The target is a cytochrome b5 heme-binding domain-containing protein from the Parcubacteria group.

Target sequence: MGDTAADTNGGQASFTLEEVAQHNSASDCWIAIHGKVYDVTSFIGNHPGGPAILQGCGKDATGLYEKRPGAGTPHSQNARDLLVSFFIGDLAPE

Starting minibinder sequence: SKMLDEILELLKDEPERYRKYVRKFYSSAYKRSWLEFFYEKYKDDKEKLRKELKDIFDTFYKNGYIQ

Backbone model:
């Protein structure tokens, strides 16, 4: 990974959608949800929706995330807590 | 199954581990869904199918989802 923004010390990194789009595969998967960017590559095989997670790789997947089964339940809180561990930065304004 | 046989043939000249992974993926409903996804998506582009299957197998192995 040669993304210089991912190595920011002492501050949160910021990524454009174009940068996120470069990480659009199962072996290198970033998704943006509610303005935050997550590297979920290591989670792919544990995602309860299986290969459906790939539809969000390289994209703003806020809509997919909000429509997932169980959104708004206590299980949904666990999903949000899990996402924190994959956070790598904020989505930059256009 | 036709999918299993075709994928094993597609990977016949690759390292043996990939054919072992195909069988392991096929034996689990969850992991089989990954084979089905790539097979249906790339059945008209076998070179792409081979590449994507190797990538997902390596990713699962790297992250401890398969031995």
């Amino acid at each position: 990974m040669g993304d210089t923004a991912a190595d920011t010390n002492g501050g949160q990194a910021s990524f454009t959608l174009e940068e996120v789009a470069q990480h659009n595969s199962a072996s290198d998967c970033w998704i943006a949800i509610h303005g935050k960017v997550y590297d979920v590559t290591s989670f792919i095989g544990n995602h309860p929706g299986g290969p459906a997670i790939l539809q969000g790789c390289g994209k703003d997947a806020t809509g997919l995330y909000e429509k997932r089964p169980g959104a708004g339940t206590p299980h949904s809180q666990n999903a949000r807590d899990l996402l924190v561990s994959f956070f790598i930065g904020d989505l930059a304004p256009e | 199954s036709k999918m299993l046989d075709e994928i094993l043939e597609l990977l016949k000249d690759e390292p043996e581990r990939y054919r072992k992974y195909v069988r392991k993926f096929y034996s689990s409903a969850y992991k089989r869904s990954w084979l089905e996804f790539f097979y249906e998506k790339y059945k008209d582009d076998k070179e792409k199918l081979r590449k994507e299957l190797k990538d997902i197998f390596d990713t699962f192995y790297k992250n401890g989802y398969i031995q």

All structures and effects described here are computed predictions, and none has been checked by experiment.

What does Ile56→Val + Tyr65→Leu do to the starting binder?

Result: Predicted binding is reduced. The substitutions shorten a side chain in the binder's helix 4 and remove an aromatic ring from a loop. Neither design docks reliably, so contacts cannot explain the difference. The starting design remains the reference, the best design so far, on which each mutant is built.

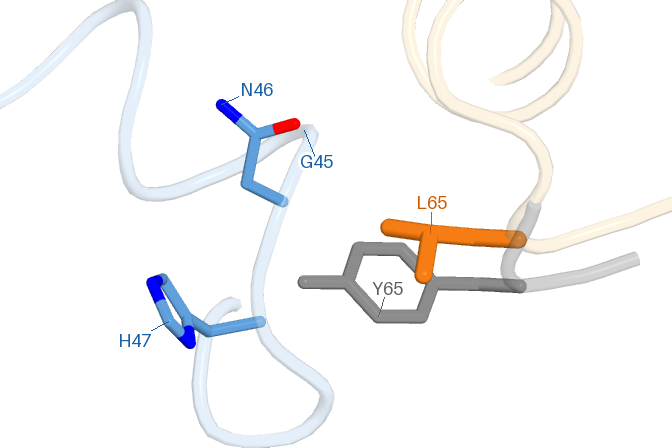
Tyr65→Leu with target Gly45, Asn46 and His47, the old binder overlaid on the new pose; in close-ups, old side chains are gray, new ones orange and target residues blue. Throughout, dashed lines are the polar contacts of just the one model drawn; the discussion ignores those that don't recur across predictions.

How does Trp34→Phe fare?

Result: The mutant is expected to be a weaker binder. This helix 3 position stays aromatic but loses bulk and the indole NH. Its placement on the target remains uncertain.

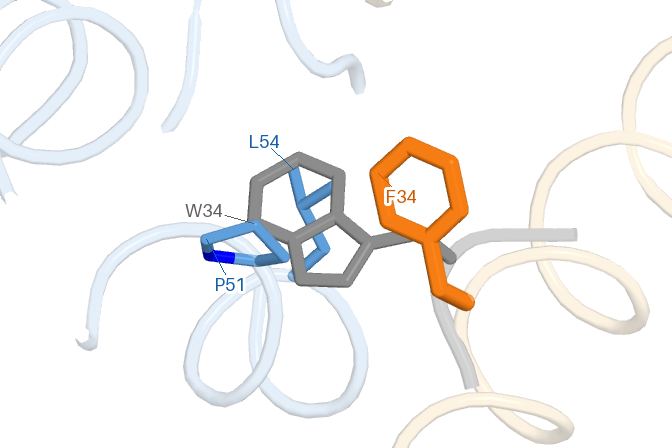
Trp34→Phe with target Pro51 and Leu54, the old binder overlaid on the new pose.

What follows from Phe37→Tyr + Phe38→Tyr?

Result: This is a poorer predicted binder. Neighboring rings on helix 3 each gain a hydroxyl, but no dependable pose emerges, and their effects cannot be separated.

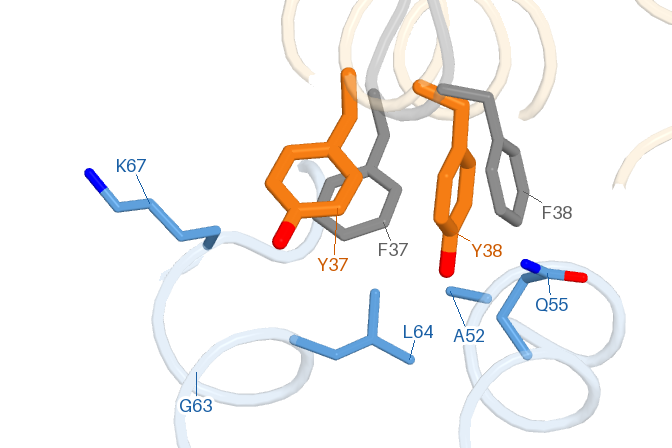
Phe37→Tyr + Phe38→Tyr with target Ala52, Gln55, Gly63, Leu64 and Lys67, the old binder overlaid on the new pose.

What about Phe60→Leu, in helix 4?

Result: Predicted binding falls. Leucine keeps the position hydrophobic while giving up the flat ring, though there are no trustworthy contacts to show why that matters.

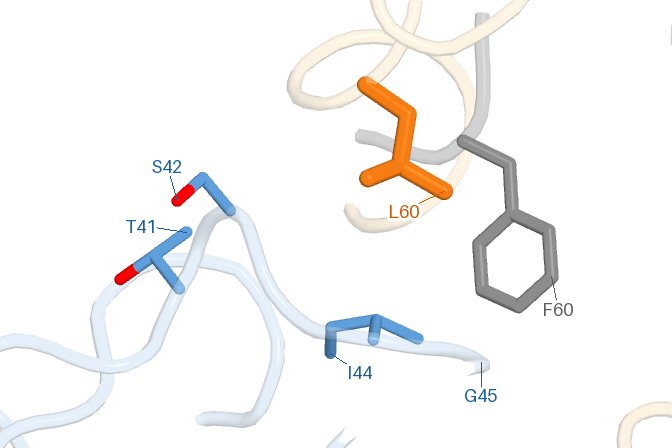
Phe60→Leu with target Thr41, Ser42, Ile44 and Gly45.

How does Trp34→Met compare with the reference?

Result: A weaker binder is expected. Replacing the rigid indole with a flexible, nonpolar chain leaves the docking unresolved.

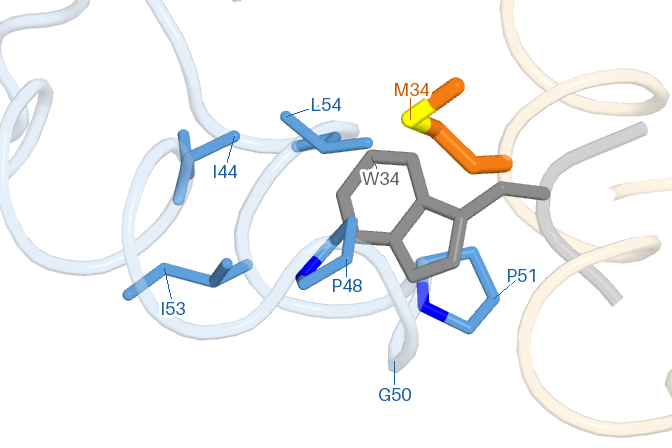
Trp34→Met with target Ile44, Pro48, Gly50, Pro51, Ile53 and Leu54.

What is the effect of Phe37→Trp + Tyr65→Leu?

Result: Predicted binding is reduced, again without a credible pose. Both mutants carrying Leu65 fall behind, but each has a second substitution, so the leucine cannot be singled out.

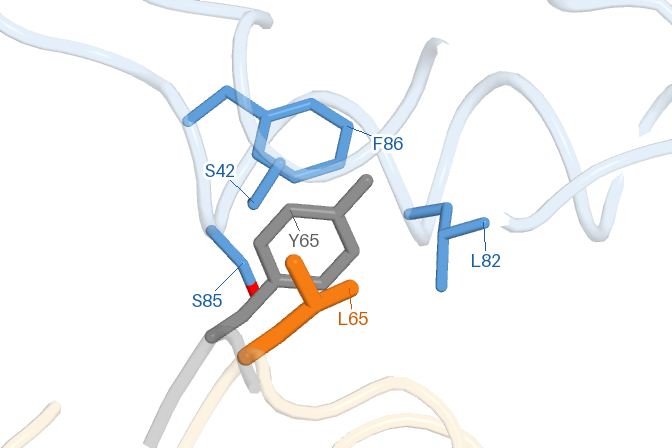
Tyr65→Leu with target Ser42, Leu82, Ser85 and Phe86, the old binder overlaid on the new pose.

What does Ser33→Glu do?

Result: It makes a poorer predicted binder. A small polar residue on helix 3 becomes longer and negatively charged. With the pose still uncertain, the cause is unclear.

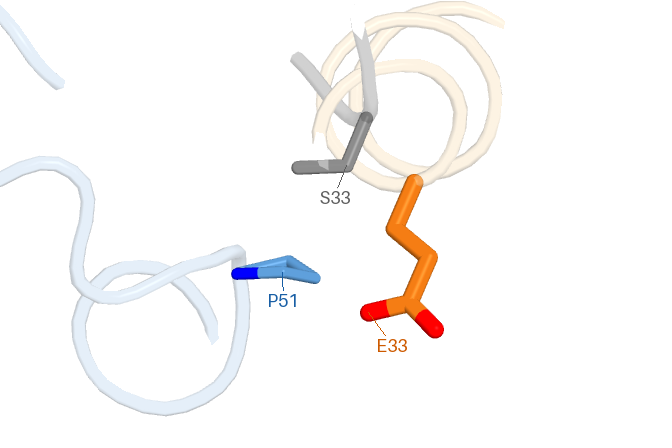
Ser33→Glu with target Pro51.

How does Trp34→Phe + Ile56→Leu fare?

Result: Predicted binding is improved, and both substitutions enter the reference. The binder now takes a well-defined position. Its Phe34 sits against target Ile44, Gly50, Pro51 and Leu54, a largely nonpolar patch suited to a phenyl ring, while its Leu56 only grazes target Ala26.

Trp34→Phe alone was unfavorable, so Leu56 makes the difference when Phe34 is present. Its marginal contact does not explain this. Leucine generally suits helices better than isoleucine and may adjust the binder's own packing, but it has not been tried without Phe34.

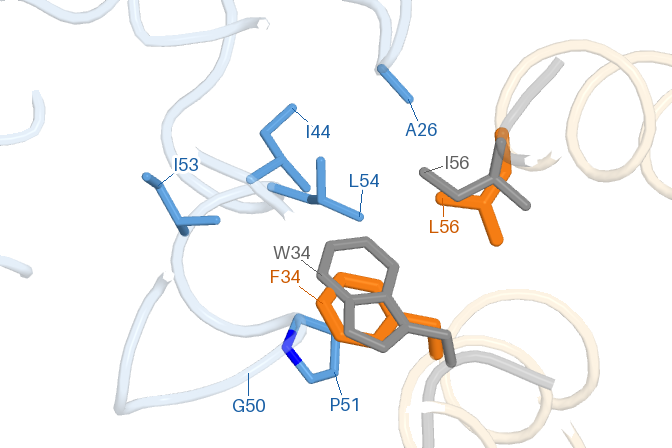
Trp34→Phe + Ile56→Leu with target Ala26, Ile44, Gly50, Pro51, Ile53 and Leu54.

What happens with Phe34→Tyr + Phe37→Leu?

Result: The mutant is expected to be a much weaker binder, and the defined pose disappears. In the reference, the binder's Phe34 covers the nonpolar patch and its Phe37 rests on target Pro51, Leu54 and Gln55. A poorly accommodated hydroxyl at 34, the missing ring at 37, or both could be responsible.

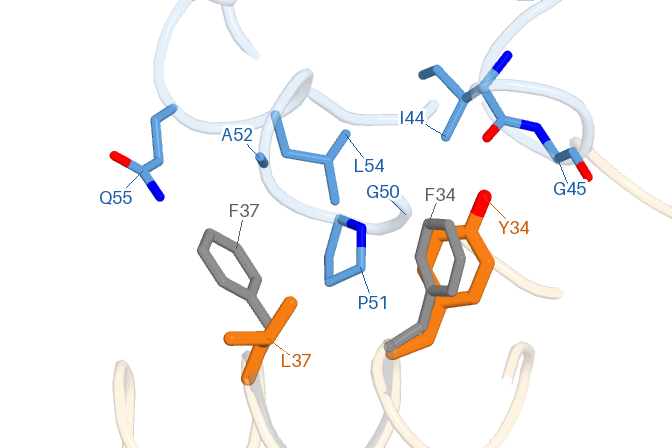
Phe34→Tyr + Phe37→Leu with target Ile44, Gly45, Gly50, Pro51, Ala52, Leu54 and Gln55, the mutant overlaid on the earlier pose.

What does Phe37→Tyr do on its own?

Result: Predicted binding is essentially unchanged. Tyrosine meets target Pro51, Leu54 and Gln55 just as phenylalanine does, suggesting that the ring does the work and the hydroxyl is merely tolerated. The reference keeps Phe37.

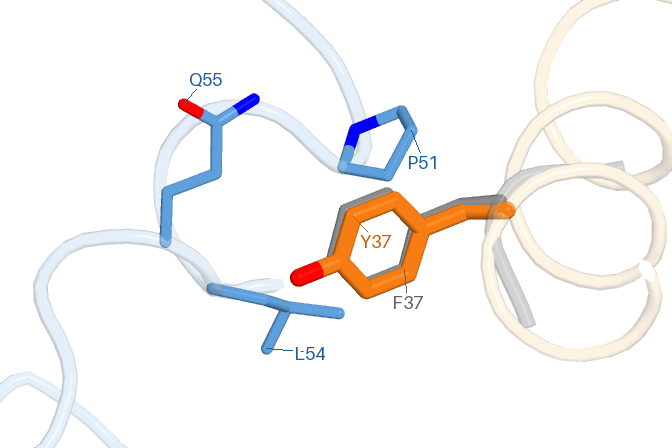
Phe37→Tyr with target Pro51, Leu54 and Gln55.

And Phe37→Asn?

Result: Predicted binding drops sharply, and the binder no longer docks convincingly. A short polar amide probably cannot replace the broad surface that either aromatic ring lays over target Pro51 and Leu54.

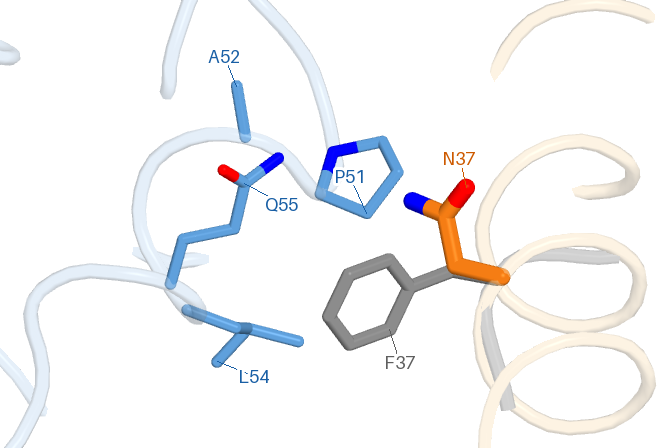
Phe37→Asn with target Pro51, Ala52, Leu54 and Gln55, the mutant overlaid on the earlier pose.

What is the effect of Phe34→Leu?

Result: This is a far poorer predicted binder, with no reliable pose. Hydrophobicity alone seems insufficient here: branched leucine may lack the reach and flat face with which phenylalanine spans target Ile44, Gly50, Pro51 and Leu54.

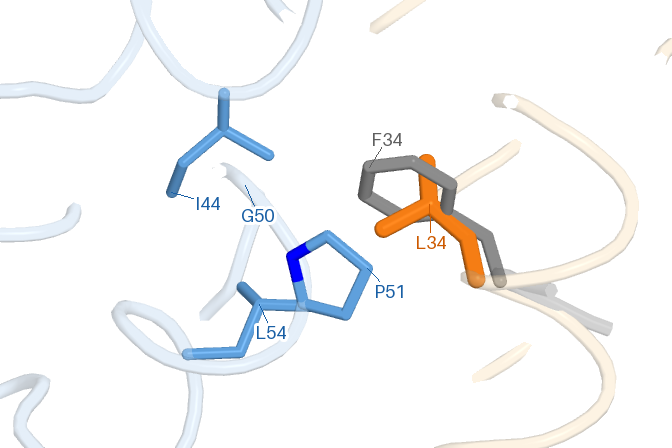
Phe34→Leu with target Ile44, Gly50, Pro51 and Leu54.

How does Tyr30→Lys fare?

Result: Predicted binding is reduced, and the pose becomes uncertain. Tyr30, on the binder's helix 3, lies against target Gly45, His47 and Gly50 and hydrogen-bonds to the backbone of Ile44, Gly45 and His47. Lysine can donate hydrogen bonds too, but its flexible, charged chain probably cannot mimic a hydroxyl held in place by a ring.

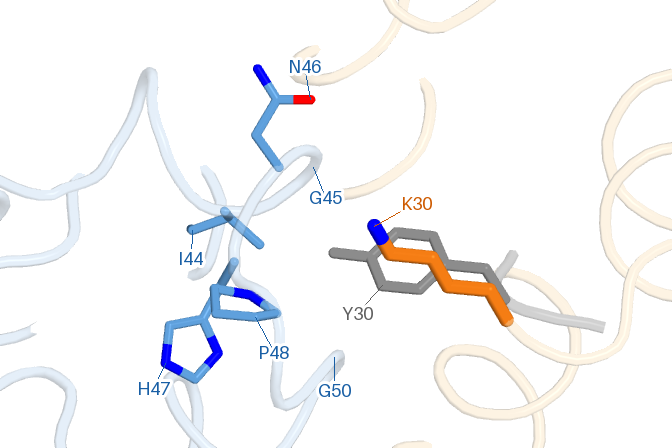
Tyr30→Lys with target Ile44, Gly45, Asn46, His47, Pro48 and Gly50.

What follows from Phe34→Leu + Phe37→Val?

Result: A much weaker binder is expected. Both rings that flank target Pro51 and Leu54 are gone, and so is the defined pose. Leu34 alone already causes a large predicted loss, so this says little about valine at 37.

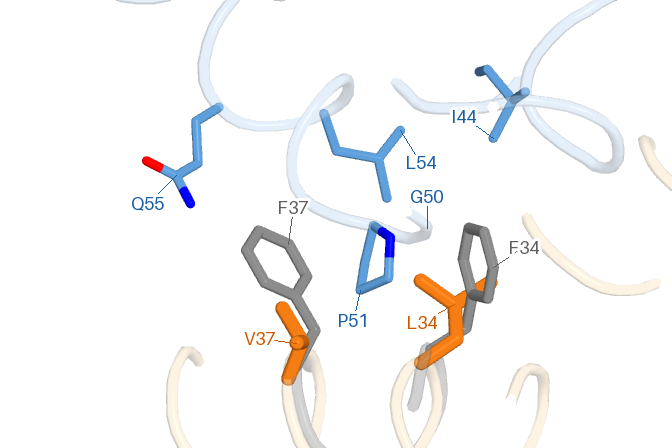
Phe34→Leu + Phe37→Val with target Ile44, Gly50, Pro51, Leu54 and Gln55, the mutant overlaid on the earlier pose.

What does Tyr30→Phe + Asn63→Gln do?

Result: The mutant is a poorer predicted binder. Phe30 keeps the ring contacts with target Gly45, His47 and Gly50 but loses the backbone hydrogen bonds. Gln63, in helix 4, touches target Ser42 as asparagine did, and the binder's Tyr65 gains a hydrogen bond to target Asn46. The missing hydroxyl at 30 is a plausible cause of the decline, although neither substitution was tried separately.

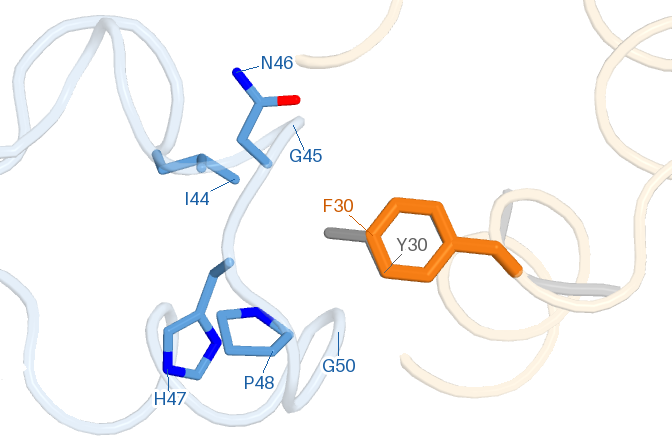
Tyr30→Phe with target Ile44, Gly45, Asn46, His47, Pro48 and Gly50.

What about Tyr65→Asn?

Result: The mutant is expected to be a stronger binder and becomes the reference. In the binder's loop, Tyr65 lay across target Ser42, Gly45 and Asn46 and hydrogen-bonded to the Ser42 backbone. Asn65 gives up Ser42, keeps touching Gly45 and hydrogen-bonds to Asn46. The binder's Asn63 also gains a hydrogen bond to the backbone of target Thr41. A compact amide may fit this polar edge better and let its neighbor settle against the target.

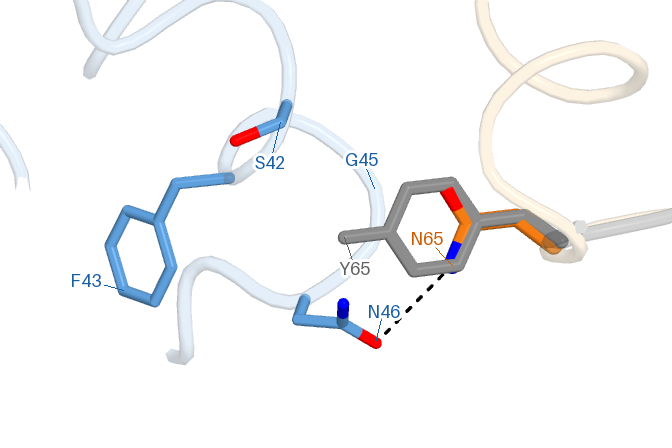
Tyr65→Asn with target Ser42, Phe43, Gly45 and Asn46.

How does Phe38→Tyr fare?

Result: Predicted binding is improved, and the substitution is kept. Either ring contacts target Leu54, so the local contacts do not explain the gain. Over on helix 4, the binder's Asp55 forms new hydrogen bonds to target Ser27 and to the backbone of Ala26 and Ser27, while its Thr59 loses one to the Ala26 backbone. A small shift of that helix may be responsible. Tyr38 appeared earlier in a weaker predicted binder, but alongside Tyr37 and in the starting background.

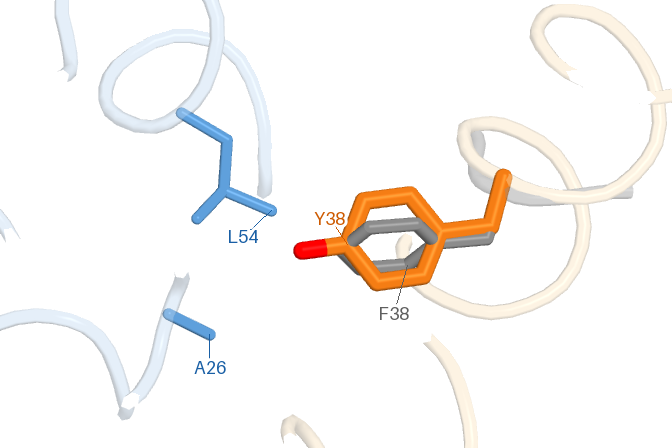
Phe38→Tyr with target Ala26 and Leu54.

The best design overall carries Trp34→Phe + Phe38→Tyr + Ile56→Leu + Tyr65→Asn. It is a far better predicted binder than the start, and its interface is modelled with confidence.

Final sequence: SKMLDEILELLKDEPERYRKYVRKFYSSAYKRSFLEFYYEKYKDDKEKLRKELKDLFDTFYKNGNIQ

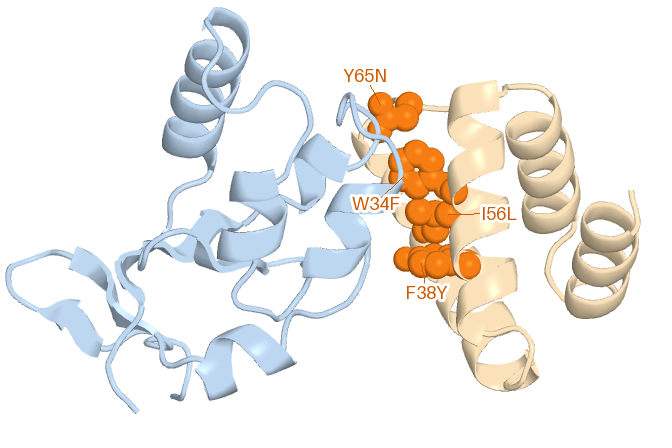
The whole final complex, with the target in pale blue, the binder in pale orange and side chains that differ from the start as orange spheres.

What does this target want from a binder?

The predictions favor aromatic rings along the binder's helix 3. Phenylalanine at 34 covers target Ile44, Gly50, Pro51 and Leu54, and succeeds in combination with leucine at 56. Phenylalanine or tyrosine at 37 lies over target Pro51, Leu54 and Gln55, and tyrosine at 38 adds cover on Leu54. Tyrosine at 30 supplies both a ring and hydrogen bonds to the backbone of target Gly45 and His47.

Around these rings, the models favor compact polar side chains. The binder's Asp55 and Thr59 engage the target's Ala26–Ser27 loop, its Asn63 bonds to the Thr41 backbone, and its Asn65 pairs with Asn46. Of these, only position 65 was varied alone. The binder's Ser33 and Phe60 touch target Pro51 and Gly45, respectively.

The predictions argue most strongly against leucine at 34, asparagine at 37, or changing both rings at once as was tried here. They also disfavor lysine at 30, and possibly any loss of that tyrosine's hydroxyl. Met34, Glu33 and Leu60 look unfavorable too, though they were tried only before the binder had a reliable pose.